The target is an MGMT family protein from Bacteroidota.

Target sequence: MKELNERYRNFFQDVYEVVRQIPPGRVSTYGAIAHYLGSKQGARTVGWAMQAAHALRGDDYVPCHRVINRLGVLTGKQFFGSPTAMQEALEAEGVPVVEDKVPDFPQRFWDPSTELQP

Starting nanobody (VHH) sequence: QVQLVESGGGLVQPGGSLRLSCAASGRGLLFSWINWVRQPPGKGLEWVSGILRIIGITTYADSVEGRFTIIRDNDKKMVYLQMTSLKTEDTAVYYCARTDLVKDGADYEGQGTQVTVSS

The predicted pose of the binder on its target:
């Protein structure tokens, strides 16, 4: 358990570093991040990291509003302090949101596997 | 089969304390975030606190940080919310819920437990 917990904590930090690289106006997915980082557990463990990321502030800030599910849905919206805050953050960056979904998701998609080169 | 059952609500004066319980006996809930959410009178659901049971990571909404503590007992399959320094704005029905950000966010099925903070 102690070694398992440390491995997940290290993986969470890797997730956060990738998410911090997503530009304003772009979005990524739990699955795309998991694929880039080589996670065998896939999108679920990225989702765990993203829920924890809502507590990070200041220099540790993670732009959680830029990560959505593979269908373009704002599944994390409830963790932003108001029902509309995630949508408002995306709209402030020029990303439209309709009924908790990014309708132009394919044009907005930021895939770390192609965007972050060695 | 997932089963989340809330209890421990009641009437308390401002400044008081109360401990809510969530019986989390379903298979797979060890590998899930379990969250407390609340619904104040006439308002929508508001997230309060969460715990990832397998590794013990906790998170809190800004409005409750420092006053509320989420606690796990994995052997008893329980999650608790220890509330202190209660305020009238903490009045709400409190639910515990499993969350899955990949699929559909938070989902709750219990009837909740009423917390009323009134002088």
């Amino acid at each position: 358990m102690k070694e398992l917990n440390e491995r997940y904590r290290n993986f969470f930090q890797d997730v956060y570093e990738v998410v911090r690289q997503i530009p304003p106006g772009r979005v990524s997915t739990y699955g795309a991040i998991a694929h880039y980082l080589g996670s065998k557990q896939g999108a679920r463990t990225v989702g765990w990291a993203m829920q924890a990321a809502h507590a990070l502030r200041g220099d540790d800030y993670v732009p959680c509003h830029r990560v959505i599910n593979r269908l373009g849905v704002l599944t994390g919206k409830q963790f932003f302090g108001s029902p509309t805050a995630m949508q408002e953050a995306l709209e402030a960056e020029g990303v439209p949101v309709v009924e908790d979904k990014v309708p132009d998701f394919p044009q907005r998609f930021w895939d770390p596997s192609t965007e972050l080169q060695p | 089969q997932v089963q989340l059952v809330e209890s421990g609500g009641g009437l308390v004066q401002p400044g008081g304390s109360l401990r809510l319980s969530c019986a989390a006996s379903g298979r797979g809930l060890l590998f899930s975030w379990i969250n407390w959410v609340r619904q104040p009178p006439g308002k929508g659901l508001e997230w309060v606190s969460g715990i990832l049971r397998i590794i013990g990571i906790t998170t809190y909404a800004d409005s409750v940080e420092g006053r509320f503590t989420i606690i796990r007992d994995n052997d008893k399959k329980m999650v608790y919310l220890q509330m202190t320094s209660l305020k009238t704005e903490d009045t709400a029905v409190y639910y515990c819920a499993r969350t899955d950000l990949v699929k559909d966010g938070a989902d709750y099925e219990g009837q909740g437990t009423q917390v009323t903070v009134s002088s």

All structures and outcomes below are computed predictions, and none has been tested experimentally.

The first trial makes D104H in the starting nanobody, which serves as the template until a variant outranks it. Binder D104 only grazes target T75. The variant ranks far lower, and no reliable binding pose is found. So slight a contact does not explain the drop, although aspartate may help shape its own loop.

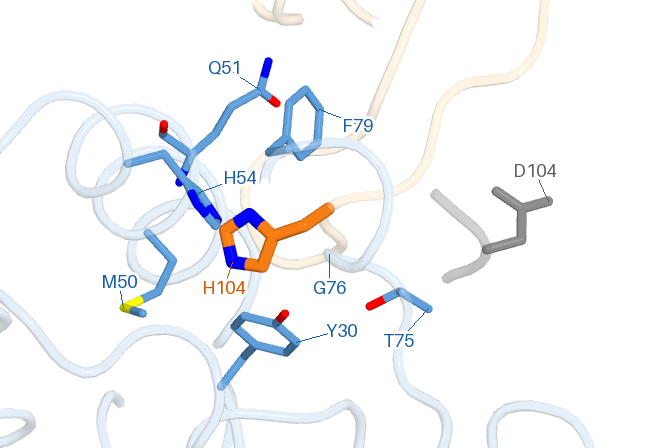
D104H overlaid on the template's pose near target T75, G76 and F79, with the old side chain gray, the new one orange and target residues blue. Throughout, dashed lines are the polar contacts of just the one model drawn; the text goes by what most predictions agree on, which may be fewer bonds.

W33N replaces a binder tryptophan that lies against target W48, Q51 and A52 and hydrogen bonds to the W48 backbone. The change comes out far behind in the prediction. The nanobody cannot be placed with confidence, probably because asparagine is too small and polar to cover this patch.

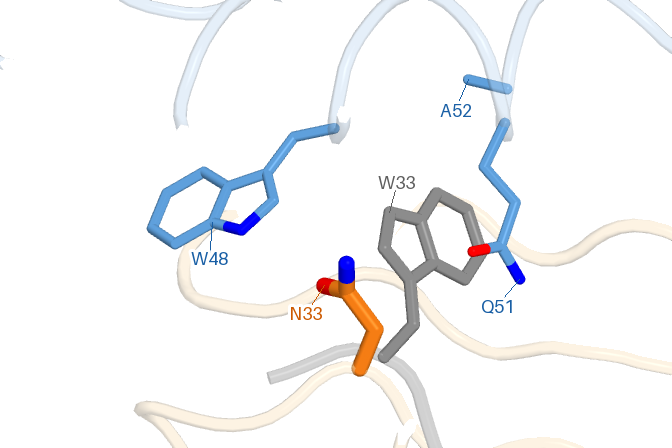
W33N overlaid on the template's pose, with target W48, Q51 and A52.

Binder L101 sits among target Y30, M50, Q51 and F79 and makes a backbone hydrogen bond to T75. With L101R, the modelled interaction gets much weaker. No dependable pose emerges, suggesting that this largely nonpolar site cannot accommodate a long, charged side chain.

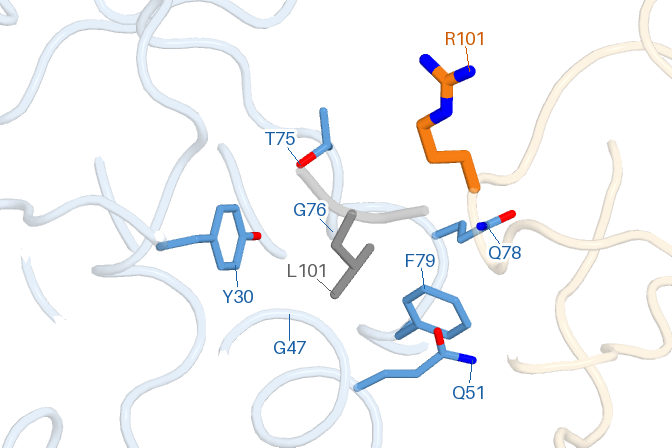
L101R on the template's pose, among target Y30, Q51, T75 and F79.

V102F enlarges the next binder residue, which touches target Y30 and A43 and forms a backbone hydrogen bond with N69. This variant is predicted to bind far more weakly. Its placement is uncertain, and the ring may simply be too large for the space valine fills.

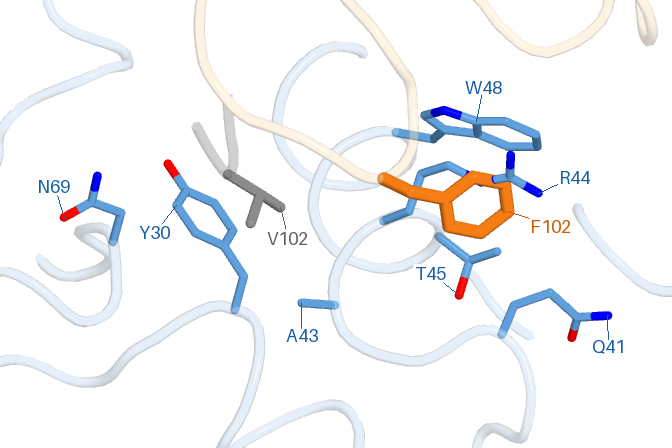
V102F on the template's pose, near target Y30, A43 and N69.

W33Y puts a different aromatic ring where the binder's tryptophan meets target W48, Q51 and A52. It ranks lower, and the template stands. Tyrosine keeps the packing against W48 and Q51 but loses A52 and the hydrogen bond, while binder L101 trades target M50 and Q51 for G47. The polar hydroxyl may fit poorly here and disturb nearby packing.

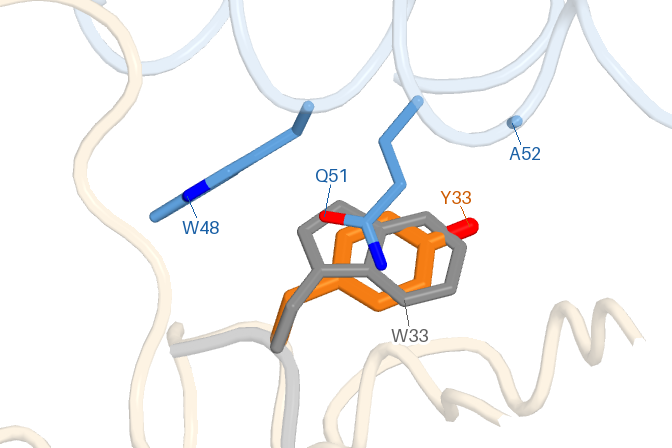
W33Y with target W48, Q51 and A52.

I54V trims one carbon from a binder side chain resting on target W48. The variant falls far behind in the prediction and has no credible pose. Isoleucine's extra reach may matter, though that contact alone hardly accounts for so large an effect.

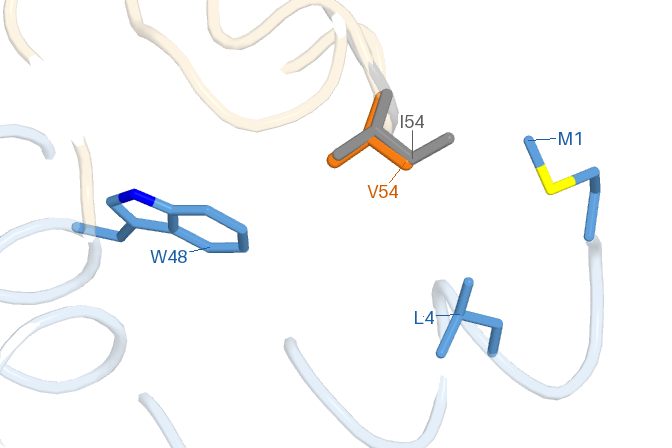
I54V overlaid on the template's pose, with target M1, L4 and W48.

F31D exchanges a binder ring that also leans on target W48 for a short acidic side chain. The modelled interaction gets stronger, and the variant becomes the template. D31 forms a salt bridge with target R44, and both packs against and makes backbone hydrogen bonds to R44 and W48. Binder L101 adds contacts with target G47 and T75, while binder I55 loses target N5. Pairing opposite charges plausibly contributes to the gain.

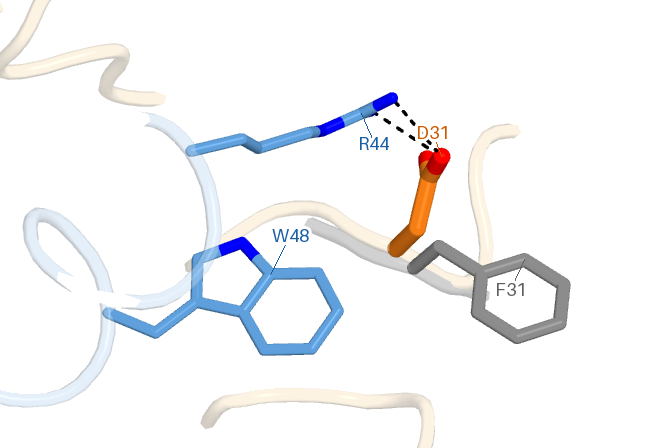
F31D with target R44 and W48.

R53L removes a positive charge at a binder position that has no consistent contact with the target. It comes out ahead in the prediction and is carried forward alongside F31D. Leucine makes no lasting contact either, and binder D31 stops packing against target R44. The contacts leave the gain unexplained; an indirect effect on loop shape or charge is possible.

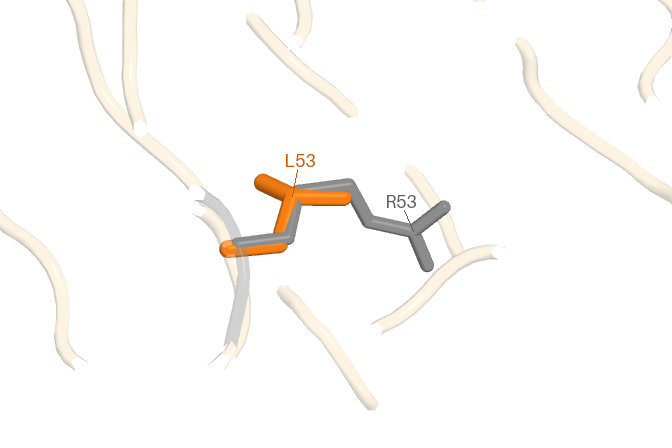
R53L, with no target residue near enough to be drawn.

L101N alters the binder leucine now surrounded by target Y30, G47, M50, Q51, T75 and F79. Predicted binding is much weaker. Asparagine retains only the F79 contact and the backbone hydrogen bond to T75. Binder T99 also stops packing against target Q51, and binder K103 loses its backbone bond to target N69. A polar amide seems a poor substitute for leucine's hydrocarbon surface, despite its similar shape.

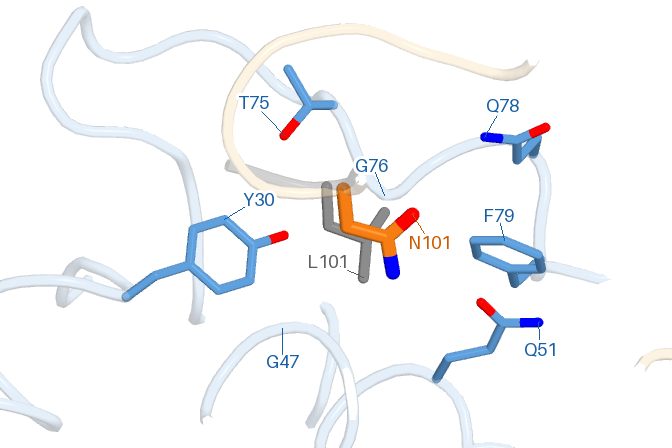
L101N among target Y30, G47, Q51, T75 and F79.

In the W33H trial, histidine takes the place of the binder tryptophan covering target W48, Q51 and A52. The variant ranks far below the template. H33 contacts only Q51 and hydrogen bonds to it, while binder N35 loses its own bond to that glutamine and binder T99 no longer packs against it. The small polar ring probably leaves target W48 poorly covered and may compete with N35.

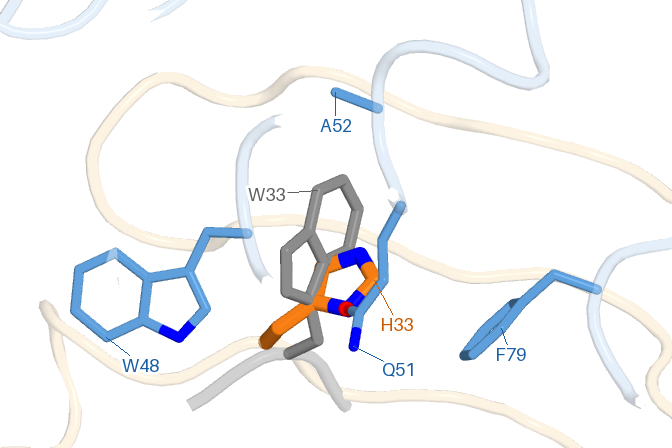
W33H with target W48, Q51, A52 and F79.

A106L lengthens a binder side chain that just brushes target Q78. This design is predicted to bind more tightly and becomes the template. L106 rests against target Q78 and F79, and the added nonpolar contact is the likely benefit. Elsewhere, binder R98 no longer lies close to the like-charged target R44, and binder L101 loses contact with target Q51.

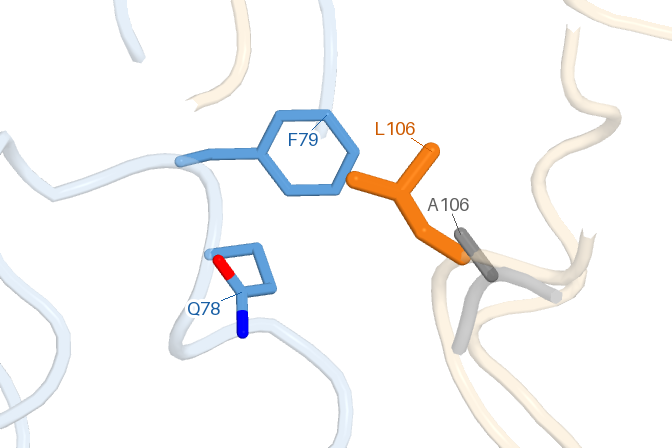
A106L with target Q78 and F79.

D31G removes the side chain of binder D31, whose only steady contact in the current template is a backbone hydrogen bond to target W48. The change comes out behind in the prediction. Glycine keeps that bond, so the contacts offer no explanation. Added flexibility or the loss of negative charge near target R44 could be responsible.

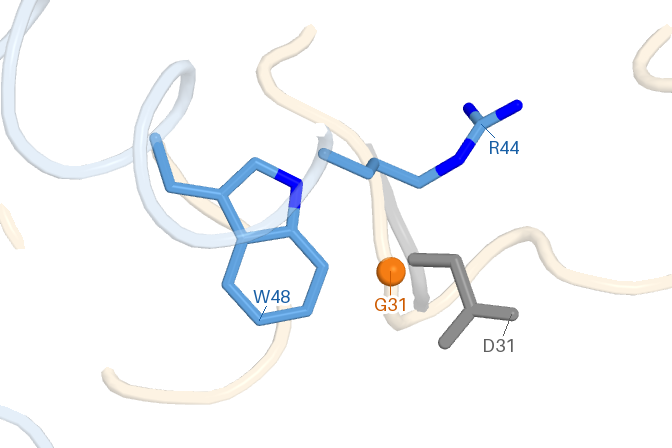
D31G with target R44 and W48.

W33K sets a flexible, charged chain where the binder's tryptophan contacts target W48, Q51 and A52. The modelled interaction weakens sharply, and no trustworthy pose remains. Lysine presumably cannot supply the flat, nonpolar face that suits this patch.

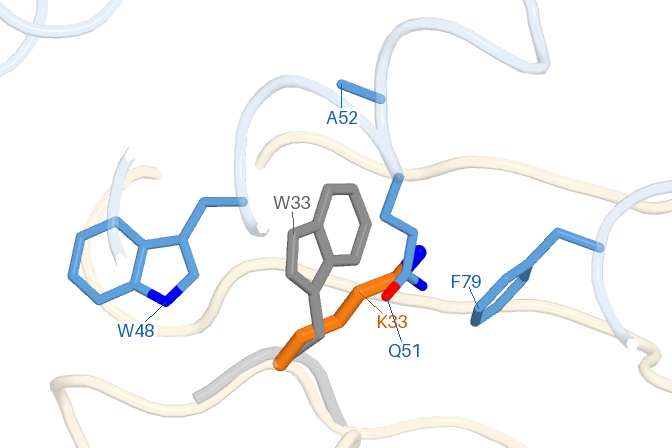
W33K overlaid on the template's pose, with target W48, Q51, A52 and F79.

Binder G50 makes only glancing contact with target Q51, and G50L gives it a branched side chain. The result ranks far lower, with no well-defined complex. Leucine probably crowds the space around Q51 or the neighbouring binder residues.

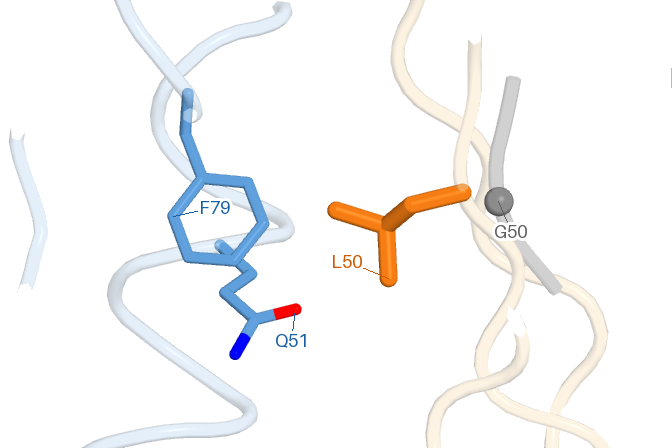
G50L on the template's pose, beside target Q51 and F79.

D31W introduces a large ring at the binder position that makes a backbone hydrogen bond to target W48. The variant is predicted to bind much more weakly. W31 keeps the bond and packs against target Y8 and W48, but binder I54 loses Y8 and binder V102 loses target Y30. The ring appears to gain contacts at the expense of existing ones, and it also removes the negative charge.

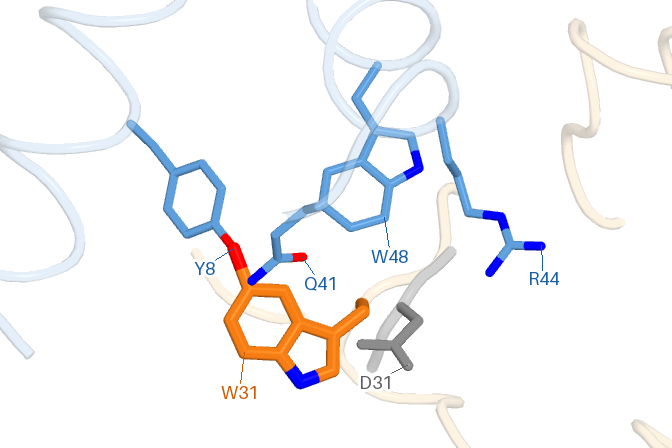
D31W with target Y8, Q41, R44 and W48.

W33F substitutes phenylalanine for the binder tryptophan that touches target W48, Q51 and A52 and bonds to the W48 backbone. It ranks higher and joins the template. F33 packs against W48 and Q51 without the hydrogen bond or the A52 contact. Binder I57 gains target R9, while binder D31, T99 and V102 lose contacts with target W48, F79 and Y30, respectively. These shifts do not clearly explain the gain, but they suggest that a nonpolar aromatic face matters more than the hydrogen bond.

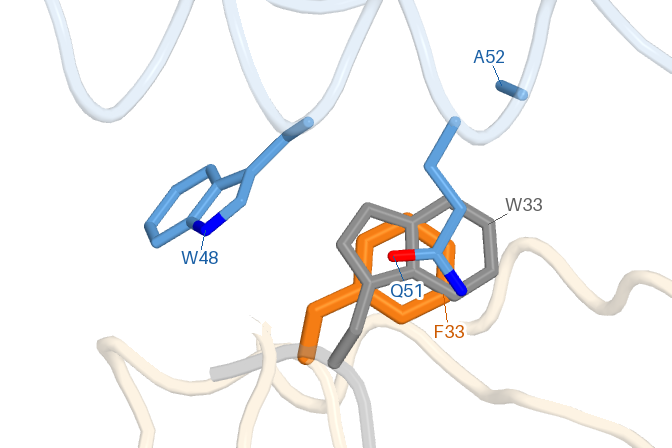
W33F with target W48, Q51 and A52.

I55N places an amide where the binder's isoleucine lies along target N5 and Y8. The modelled interaction gets weaker, so isoleucine stays. N55 touches only N5, and binder I57 loses target R9, although binder D31 picks up target W48. Reduced hydrophobic contact with the Y8 ring is the likely cost.

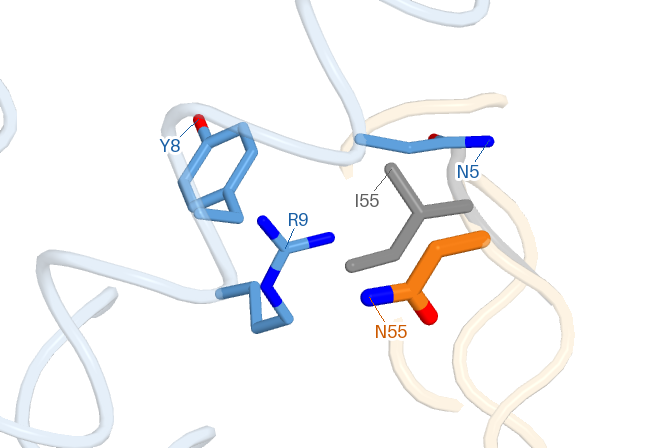
I55N with target N5, Y8 and R9.

The best design overall carries F31D/W33F/R53L/A106L. It ranks far above the starting nanobody, and its interface is predicted with confidence.

Final sequence: QVQLVESGGGLVQPGGSLRLSCAASGRGLLDSFINWVRQPPGKGLEWVSGILLIIGITTYADSVEGRFTIIRDNDKKMVYLQMTSLKTEDTAVYYCARTDLVKDGLDYEGQGTQVTVSS

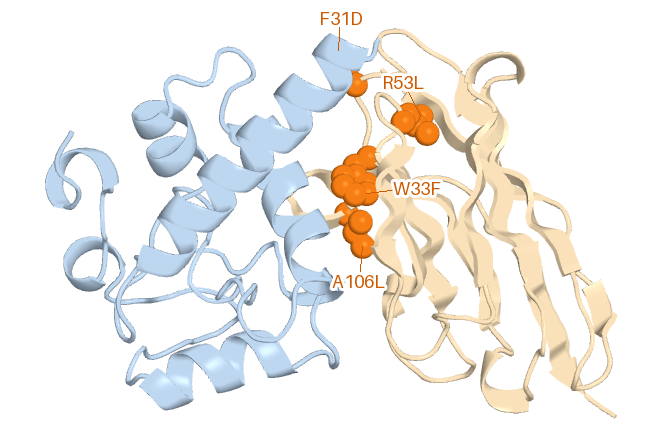
The final complex, with the target pale blue, the binder pale orange and the side chains that differ from the start as orange spheres.

The predictions favor a binder that covers this target's aromatic residues with closely fitted nonpolar side chains. Binder position 33 does best with phenylalanine against target W48 and Q51, followed by tryptophan. Position 101 favors leucine against target Y30, G47, T75 and F79, position 102 a compact valine by target A43, and position 106 a leucine that reaches target Q78 and F79. Isoleucines at 54 and 55 cover the target helix bearing L4, N5 and Y8.

Polar contacts surround this packing in the model: binder N35 and T99 hydrogen bond to target Q51, and binder D62 pairs with target R57, though no trial tests these. Aspartate is favored at binder 31 near target R44, even though only a backbone hydrogen bond remains in the final complex, and leucine is preferred to arginine at 53 without steady contact. The predictions disfavor small polar, charged or hydroxyl-bearing side chains at 33, polar ones at 55 and 101, added bulk at 50 and 102, a shorter chain at 54, glycine or large rings at 31, and histidine in place of D104.